# Reading a minibinder interface on 4-carboxymuconolactone decarboxylase

The surface we are looking at is a mostly helical patch on 4-carboxymuconolactone decarboxylase from Lysinibacillus. It is rich in nonpolar side chains, with a few polar ones among them, and it runs out into a loop. Our binder, a helical protein of 82 residues, covers it with its first and third helices.

Here is the target: MIFAYGDIYSRPGLDAKKRALVVITAVVTQGATPQTKTHITRGLHAGLTPIEIVEALLQLVPYIGFPRVQNALTIAQQVFQEKQLMVK

And here is the starting binder: MSKAERIEAIYALAYVVIIEAARNGWDIKTAQREFKRRVKQLLRDDDGDDDDDDEDAVRQLLQLINLVVNVREVDRKKKKKQ

The two are predicted to dock like this:
Amino acid sequence: MIFAYGDIYSRPGLDAKKRALVVITAVVTQGATPQTKTHITRGLHAGLTPIEIVEALLQLVPYIGFPRVQNALTIAQQVFQEKQLMVK
Amino acid sequence: MSKAERIEAIYALAYVVIIEAARNGWDIKTAQREFKRRVKQLLRDDDGDDDDDDEDAVRQLLQLINLVVNVREVDRKKKKKQ
């Protein structure tokens, strides 16, 4: 499985920021809390801004409902605070 | 309206306020005050009793408004320093 995951992330045609948004969407839809924190963190490292992450999560409300999106936003807020990307 | 419809309406108000805050450049306090005002009007028109779920929803949505407006302010400051 090592070569399958590495090969997917390195494929041309979709940049790292867009790939990160796809993965964040997938783990949030599944309700996978530990993976949500991991992939929001990786998304920031790939160059996503906090605004981009928040807007992507808000986009999910019509499709997966407020409870899962609210949980994901709480996780995002925690990550942003840990990285000092927002003012409390 | 039903409890579920009332909660959805409260959530919809938060989205409207977030959009207006971005359009009008509202700070966090202004956005949160406007959200509370609209929720109060909604609940008065519904003539319902206080409900713990309504209070929980309002609390959570105030945090959402803070998050969204906050990250915009941080982003705006970074662009000015370019």

Every structure and every claim about binding that follows comes from computational prediction, not from measurement.

At the outset, the binder's first helix lays Y11 and Y15 against target F66. Along its third helix, L64, L67, V68 and V71 cover a nonpolar strip that includes target I51, V54, L73 and F80. Binder R72 forms a salt bridge with target E55, and binder N70 hydrogen-bonds to the backbone of target V87. Edits always refer to the binder, and we compare each variant with the baseline, the best design up to that point.

## V74I

V74I is predicted to leave binding about the same. Near the end of the third helix, the valine only grazes target L85 and V87, while the longer isoleucine rests against target M86. Elsewhere, binder Y11 reaches target P67 and binder Q60 hydrogen-bonds to target Q70. These additions bring no clear benefit, so the baseline stays.

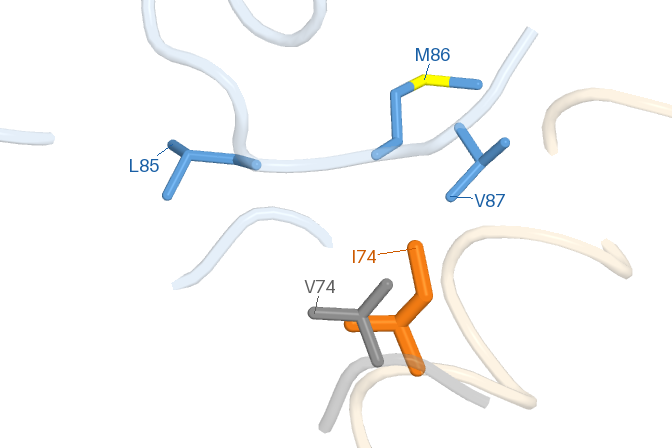
V74I beside target L85, M86 and V87, with the old side chain in gray, the new one in orange and target residues in blue. These views use one predicted model apiece and draw its polar contacts as dashes; the text counts only contacts that most of the models share.

## V74Q

Glutamine at the same position, V74Q, is predicted to boost binding. It settles against target V87, while binder Y11 picks up target P67 and binder V68 picks up target L58. A long, flexible side chain with a polar tip may suit this loop edge, though the contacts alone do not explain its advantage over isoleucine. We carry V74Q forward.

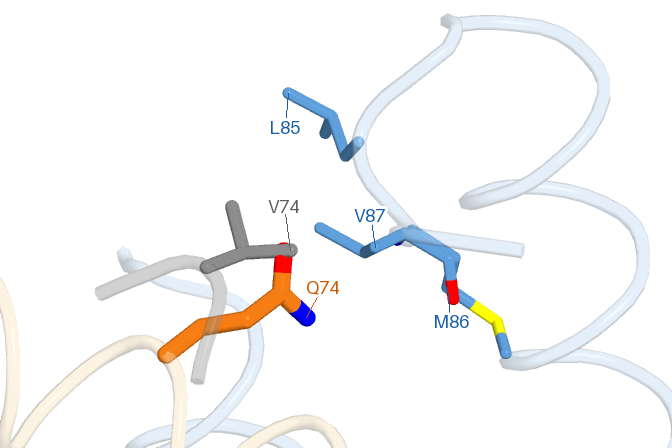
V74Q with target L85, M86 and V87.

## R72N

R72N is predicted to diminish binding sharply. The arginine lies along target I51 and pairs its charge with target E55, but with asparagine the binder has no reliable placement on the target. Asparagine is short and neutral, so it plausibly supplies neither the nonpolar cover nor the salt bridge. We keep the arginine.

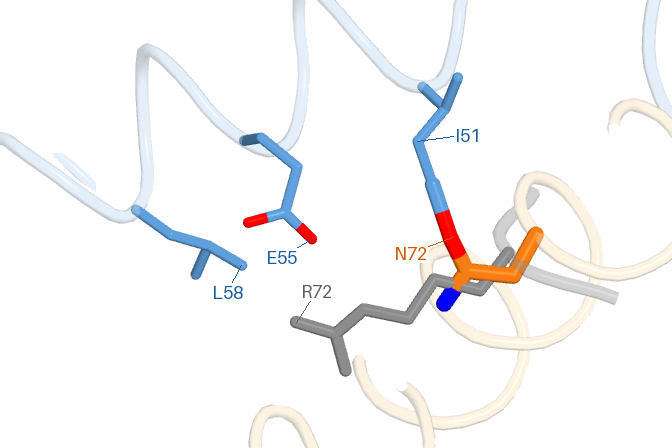
R72N with target I51, E55 and L58.

## L13I

With L13I, predicted binding is essentially unchanged. This position is in the first helix, and neither residue makes lasting contact with the target. We would expect little from such a conservative swap, and the baseline stands.

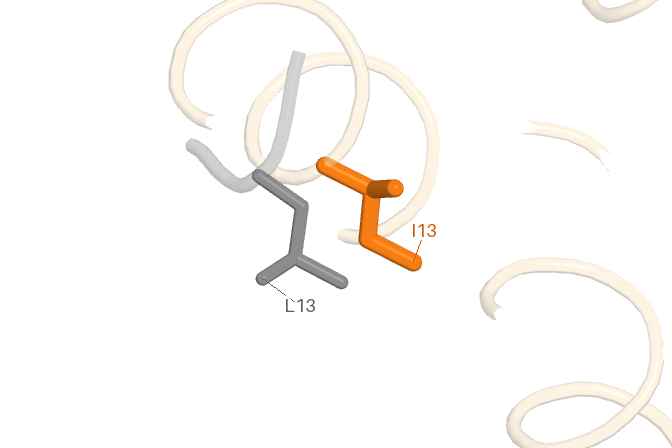
L13I, with no target residue near enough to be drawn.

## V68L/N70Q

The pair V68L/N70Q is predicted to diminish binding. In the baseline, V68 nestles against target V54 and L58, and N70 makes its hydrogen bond to the backbone of target V87. Both edits lengthen a side chain, and the complex can no longer be modelled with confidence. This variant cannot tell us which edit is responsible, and we keep neither.

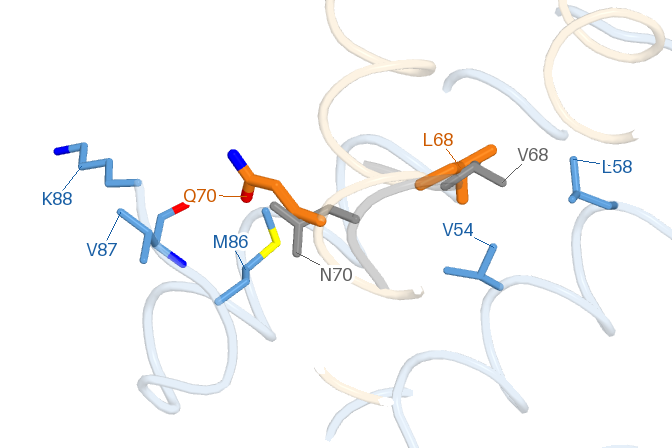
V68L/N70Q with target V54, L58, M86, V87 and K88.

## V68L

On its own, V68L is predicted to diminish binding severely, again leaving the binder's placement uncertain. So leucine is enough to do harm without N70Q. Valine branches right next to the backbone and leucine one carbon farther out, which suggests that the space beside target V54 and L58 is particular about shape. Valine stays.

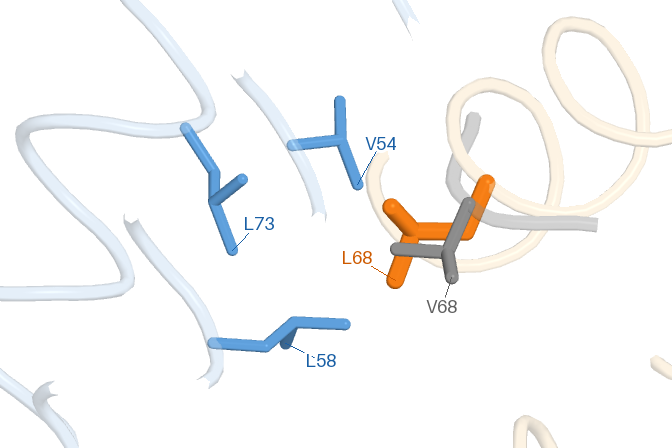
V68L with target V54, L58 and L73.

## V68I/Q74M

V68I/Q74M makes little difference to predicted binding. Isoleucine keeps the valine's contacts with target V54 and L58, while methionine at binder position 74 trades target V87 for M86. Binder L64 loses target F66, and binder N70 loses its hydrogen bond.

Isoleucine branches where valine does, which fits our reading of position 68, although the two edits could be offsetting each other. The baseline is unchanged.

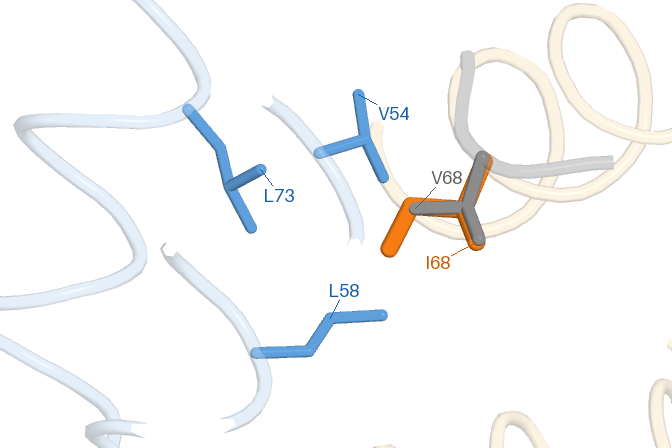
V68I with target V54, L58 and L73.

## L67F/D75R

Together, L67F and D75R are predicted to diminish binding. The leucine touches target L73, Q77, F80 and M86, and the phenylalanine extends that reach to V54 and A76. At binder position 75, the aspartate lies against target I51, whereas the arginine finds no stable partner. Binder V71 also gains target M86, and binder V68 loses target L58.

One edit broadens contact and the other gives some up, but we only see their combined effect. We set the pair aside.

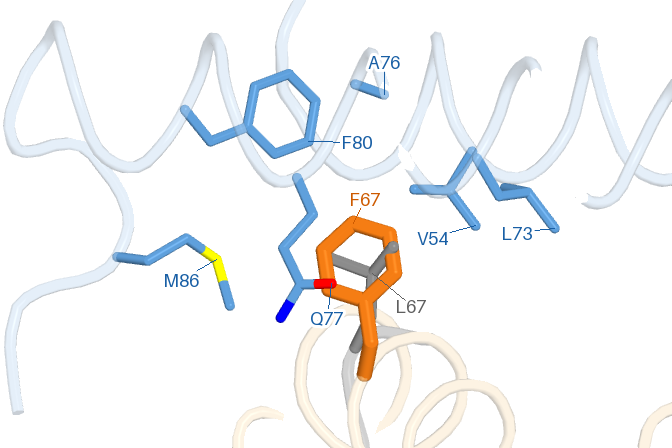
L67F with target V54, L73, A76, Q77, F80 and M86.

## L64I/L67F

L64I/L67F is predicted to boost binding by a large margin. The phenylalanine again spans target V54, L73, A76, Q77, F80 and M86. Isoleucine at binder position 64 retains target Q70 and L73 and lets go of F66, which binder I18 now touches. Binder V68 moves from target L58 to L73, and binder Q74 adds target M86.

A broad aromatic ring seems well matched to this wide, mostly nonpolar hollow. Still, L67F appears in both this variant and the previous one, with opposite outcomes. D75R may be harmful, L64I may be helpful, or both. The pair joins the baseline with the credit shared.

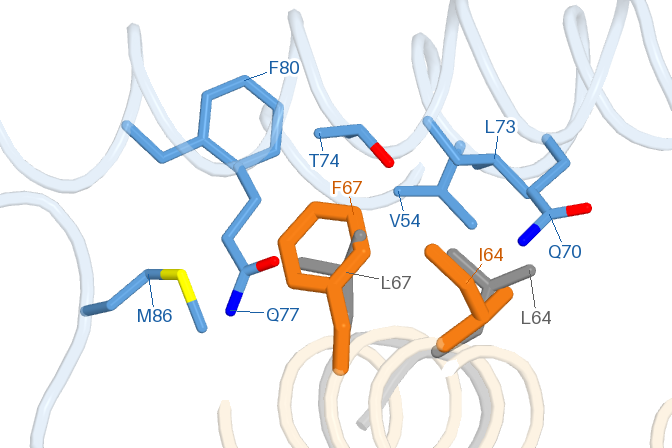
L64I/L67F with target V54, Q70, L73, T74, Q77, F80 and M86.

## Y15H

Back on the first helix, Y15H is predicted to diminish binding. Histidine touches target V61 and F66, just as tyrosine does, but its neighbors shift. Binder Y11 and L61 both lose target F66, and Y11 loses a hydrogen bond to target Q70, while binder I64 gains target T74. A smaller, more polar ring probably makes a poorer cover for this nonpolar spot. Tyrosine remains.

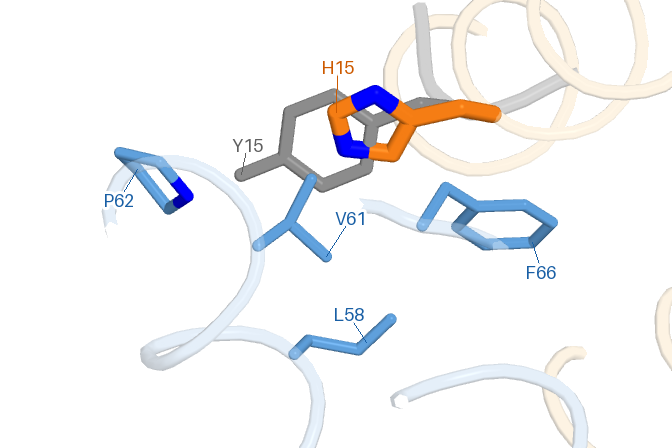
Y15H with target L58, V61, P62 and F66.

## Y15R/F67L/V68F/V71I

For Y15R/F67L/V68F/V71I, the prediction is a steep drop in binding, and no dependable complex emerges. The edits put a charge where the tyrosine meets target V61 and F66, shrink the ring in the hollow, and add bulk beside target V54 and L73. They also enlarge V71, which touches target P50, I51, V54, F80 and M86. The result with V68L makes V68F a suspect, but no edit is isolated, and none is kept.

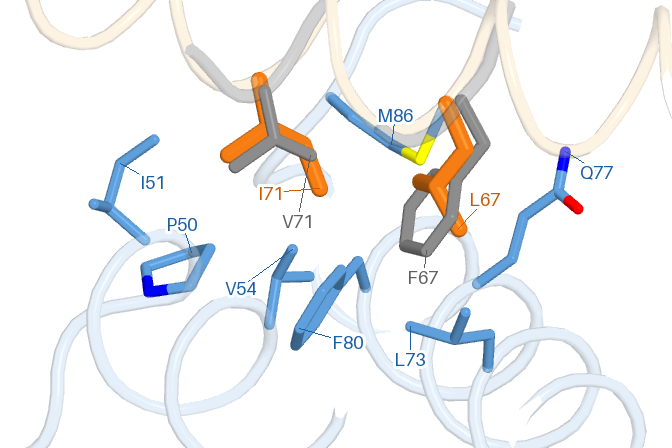
F67L and V71I with target P50, I51, V54, L73, Q77, F80 and M86.

## A57V

A57V is predicted to boost binding. Neither residue at this third-helix position holds a contact with the target, and the visible change is that binder A14 now meets target F66. The valine may adjust how the binder's helices sit together, but the contacts do not establish a cause. A57V enters the baseline.

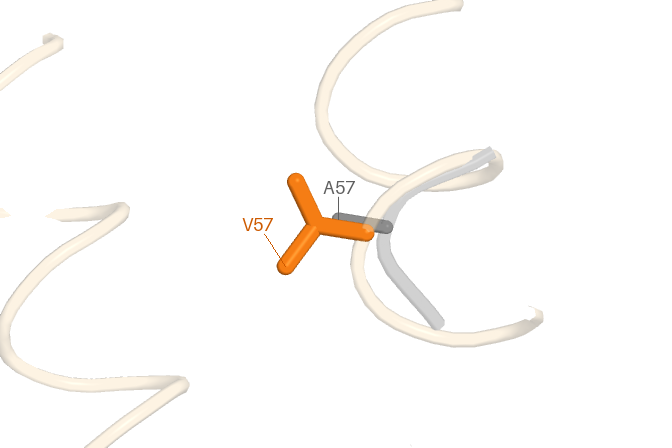
A57V, with no target residue close enough to appear.

## Y11G/F35Y/L61H/R72F

The combination Y11G/F35Y/L61H/R72F is also predicted to boost binding. Glycine gives up the tyrosine's contact with target P67 and its hydrogen bond to target Q70, and it only brushes F66. Histidine at binder position 61 now hydrogen-bonds to target Q70, whereas the leucine lay against target F66. F35Y, in the second helix, stays clear of the target. Phenylalanine at binder position 72 gives up the salt bridge to target E55 but covers target I51 and L58. Elsewhere, binder I64 gains target T74 and binder I18 loses target F66.

Now recall R72N. Both replacements remove the charge, yet this design does well without it, so length and nonpolar surface may be what position 72 needs. We cannot credit any single edit, and all four go forward.

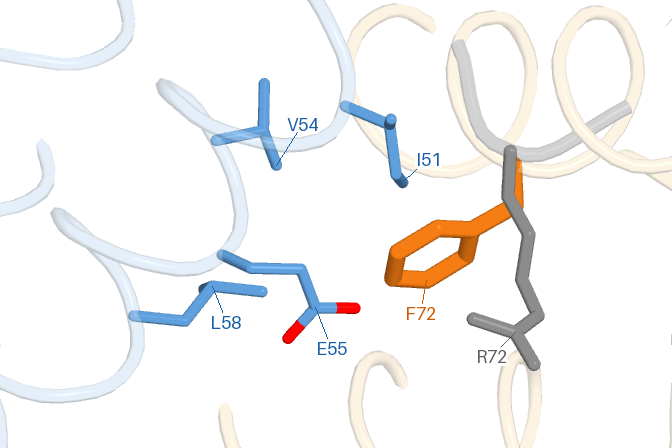
R72F with target I51, V54, E55 and L58.

## Y15F/Q60E/K78A/K79R

Predicted binding holds roughly level with Y15F/Q60E/K78A/K79R. In this baseline, Y15 touches target L58 and hydrogen-bonds to its backbone. Phenylalanine loses both interactions but keeps target V61 and F66. Binder position 60 only skims target Q70 with either residue, and positions 78 and 79 have no persistent contacts. Unless the other edits compensate, the ring seems to matter more than its hydroxyl. The baseline stays.

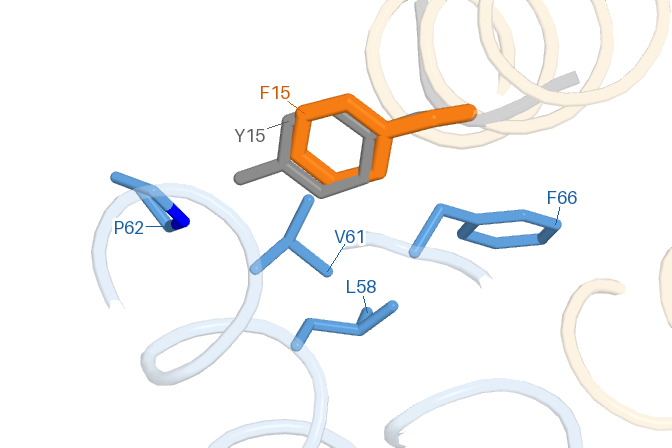
Y15F with target L58, V61, P62 and F66.

## Y15H on the updated baseline

In this setting, Y15H is again predicted to diminish binding. Histidine keeps target V61 and F66 but loses L58 and the backbone hydrogen bond, while binder I18 regains target F66. Phenylalanine gives up the same interactions with no evident cost, so the likelier problem is histidine's smaller, more polar ring. We retain tyrosine.

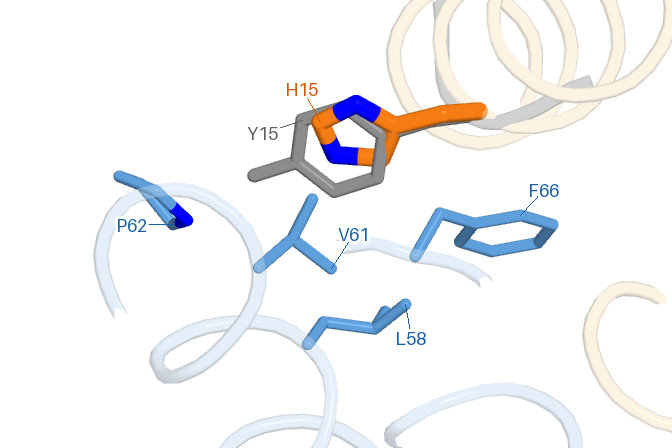
Y15H with target L58, V61, P62 and F66.

## Y15H/G48L

Y15H/G48L is predicted to diminish binding as well. The histidine loses target L58 as before, and binder I18 again touches target F66. Position 48 lies in a binder loop and does not engage the target as either glycine or leucine. G48L offers no apparent rescue, and we drop both edits.

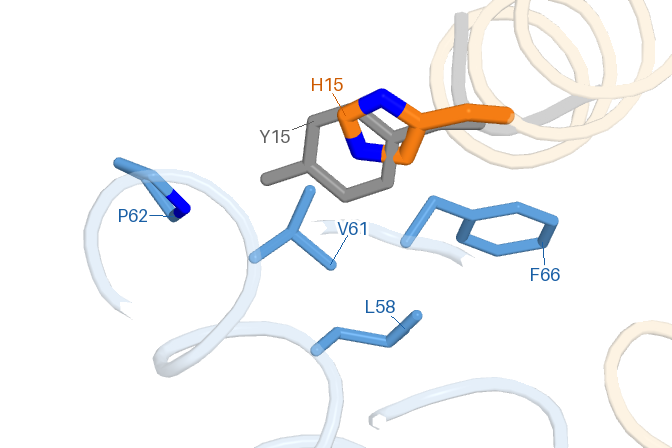
Y15H with target L58, V61, P62 and F66.

## F67N

F67N is predicted to diminish binding. Where phenylalanine reaches target V54, L73, A76, Q77, F80 and M86, asparagine touches only Q77. Binder Q60 gains a hydrogen bond to target Q70 and binder Q74 contacts target M86, but these do not make up the difference. This single edit supports the view that the hollow needs a sizable nonpolar occupant, and phenylalanine stays.

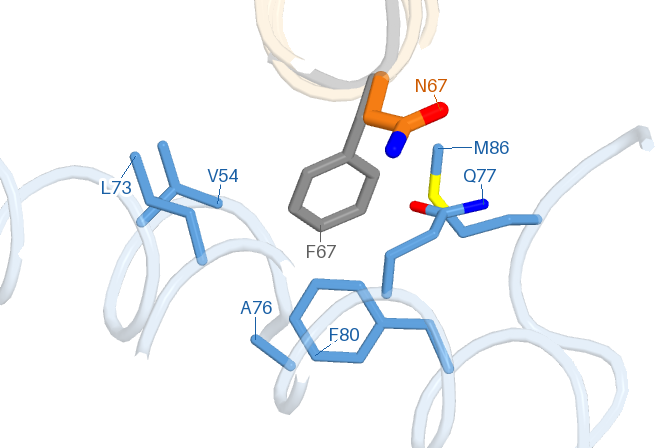
F67N with target V54, L73, A76, Q77, F80 and M86.

## What this target wants from a binder

The best design carries Y11G/F35Y/A57V/L61H/L64I/L67F/R72F/V74Q. Its interface is modelled with confidence, and it is predicted to bind far better than the starting design.

Here is its sequence: MSKAERIEAIGALAYVVIIEAARNGWDIKTAQREYKRRVKQLLRDDDGDDDDDDEDVVRQHLQIINFVVNVFEQDRKKKKKQ

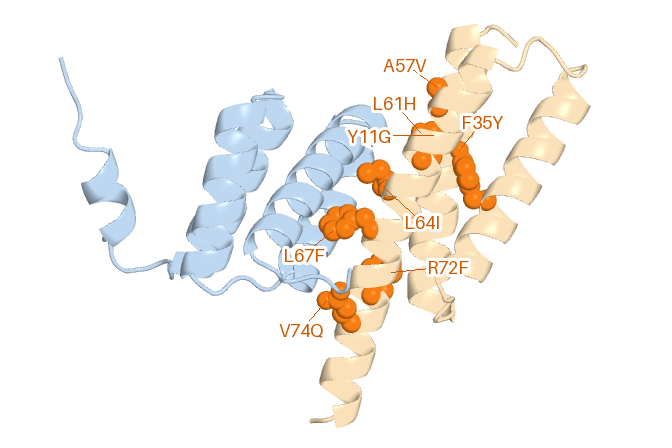
The final complex, with the target in pale blue, the binder in pale orange and side chains that differ from the start as orange spheres.

The predictions favor a third helix that presents a closely fitted nonpolar face. Binder F67 fills the hollow lined by target L73, F80 and M86, with I64 nearby on target L73 and V71 against target P50, I51 and V54. Binder position 68 suits a compact, beta-branched residue: valine, or perhaps isoleucine. Position 72 appears to need a large side chain that can cover target I51, with the salt bridge optional.

On the first helix, they favor tyrosine, or possibly phenylalanine, at position 15, against target V61 and F66. Polar residues fit at the margins, with binder H61 hydrogen-bonding to target Q70, Q74 beside target V87 and D75 beside target I51. Valine at binder position 57 is favored even without touching the target.

The predictions argue against histidine at binder position 15, leucine at 68, and asparagine at 67 or 72. They also urge caution with arginine at 75, although that edit is never seen alone.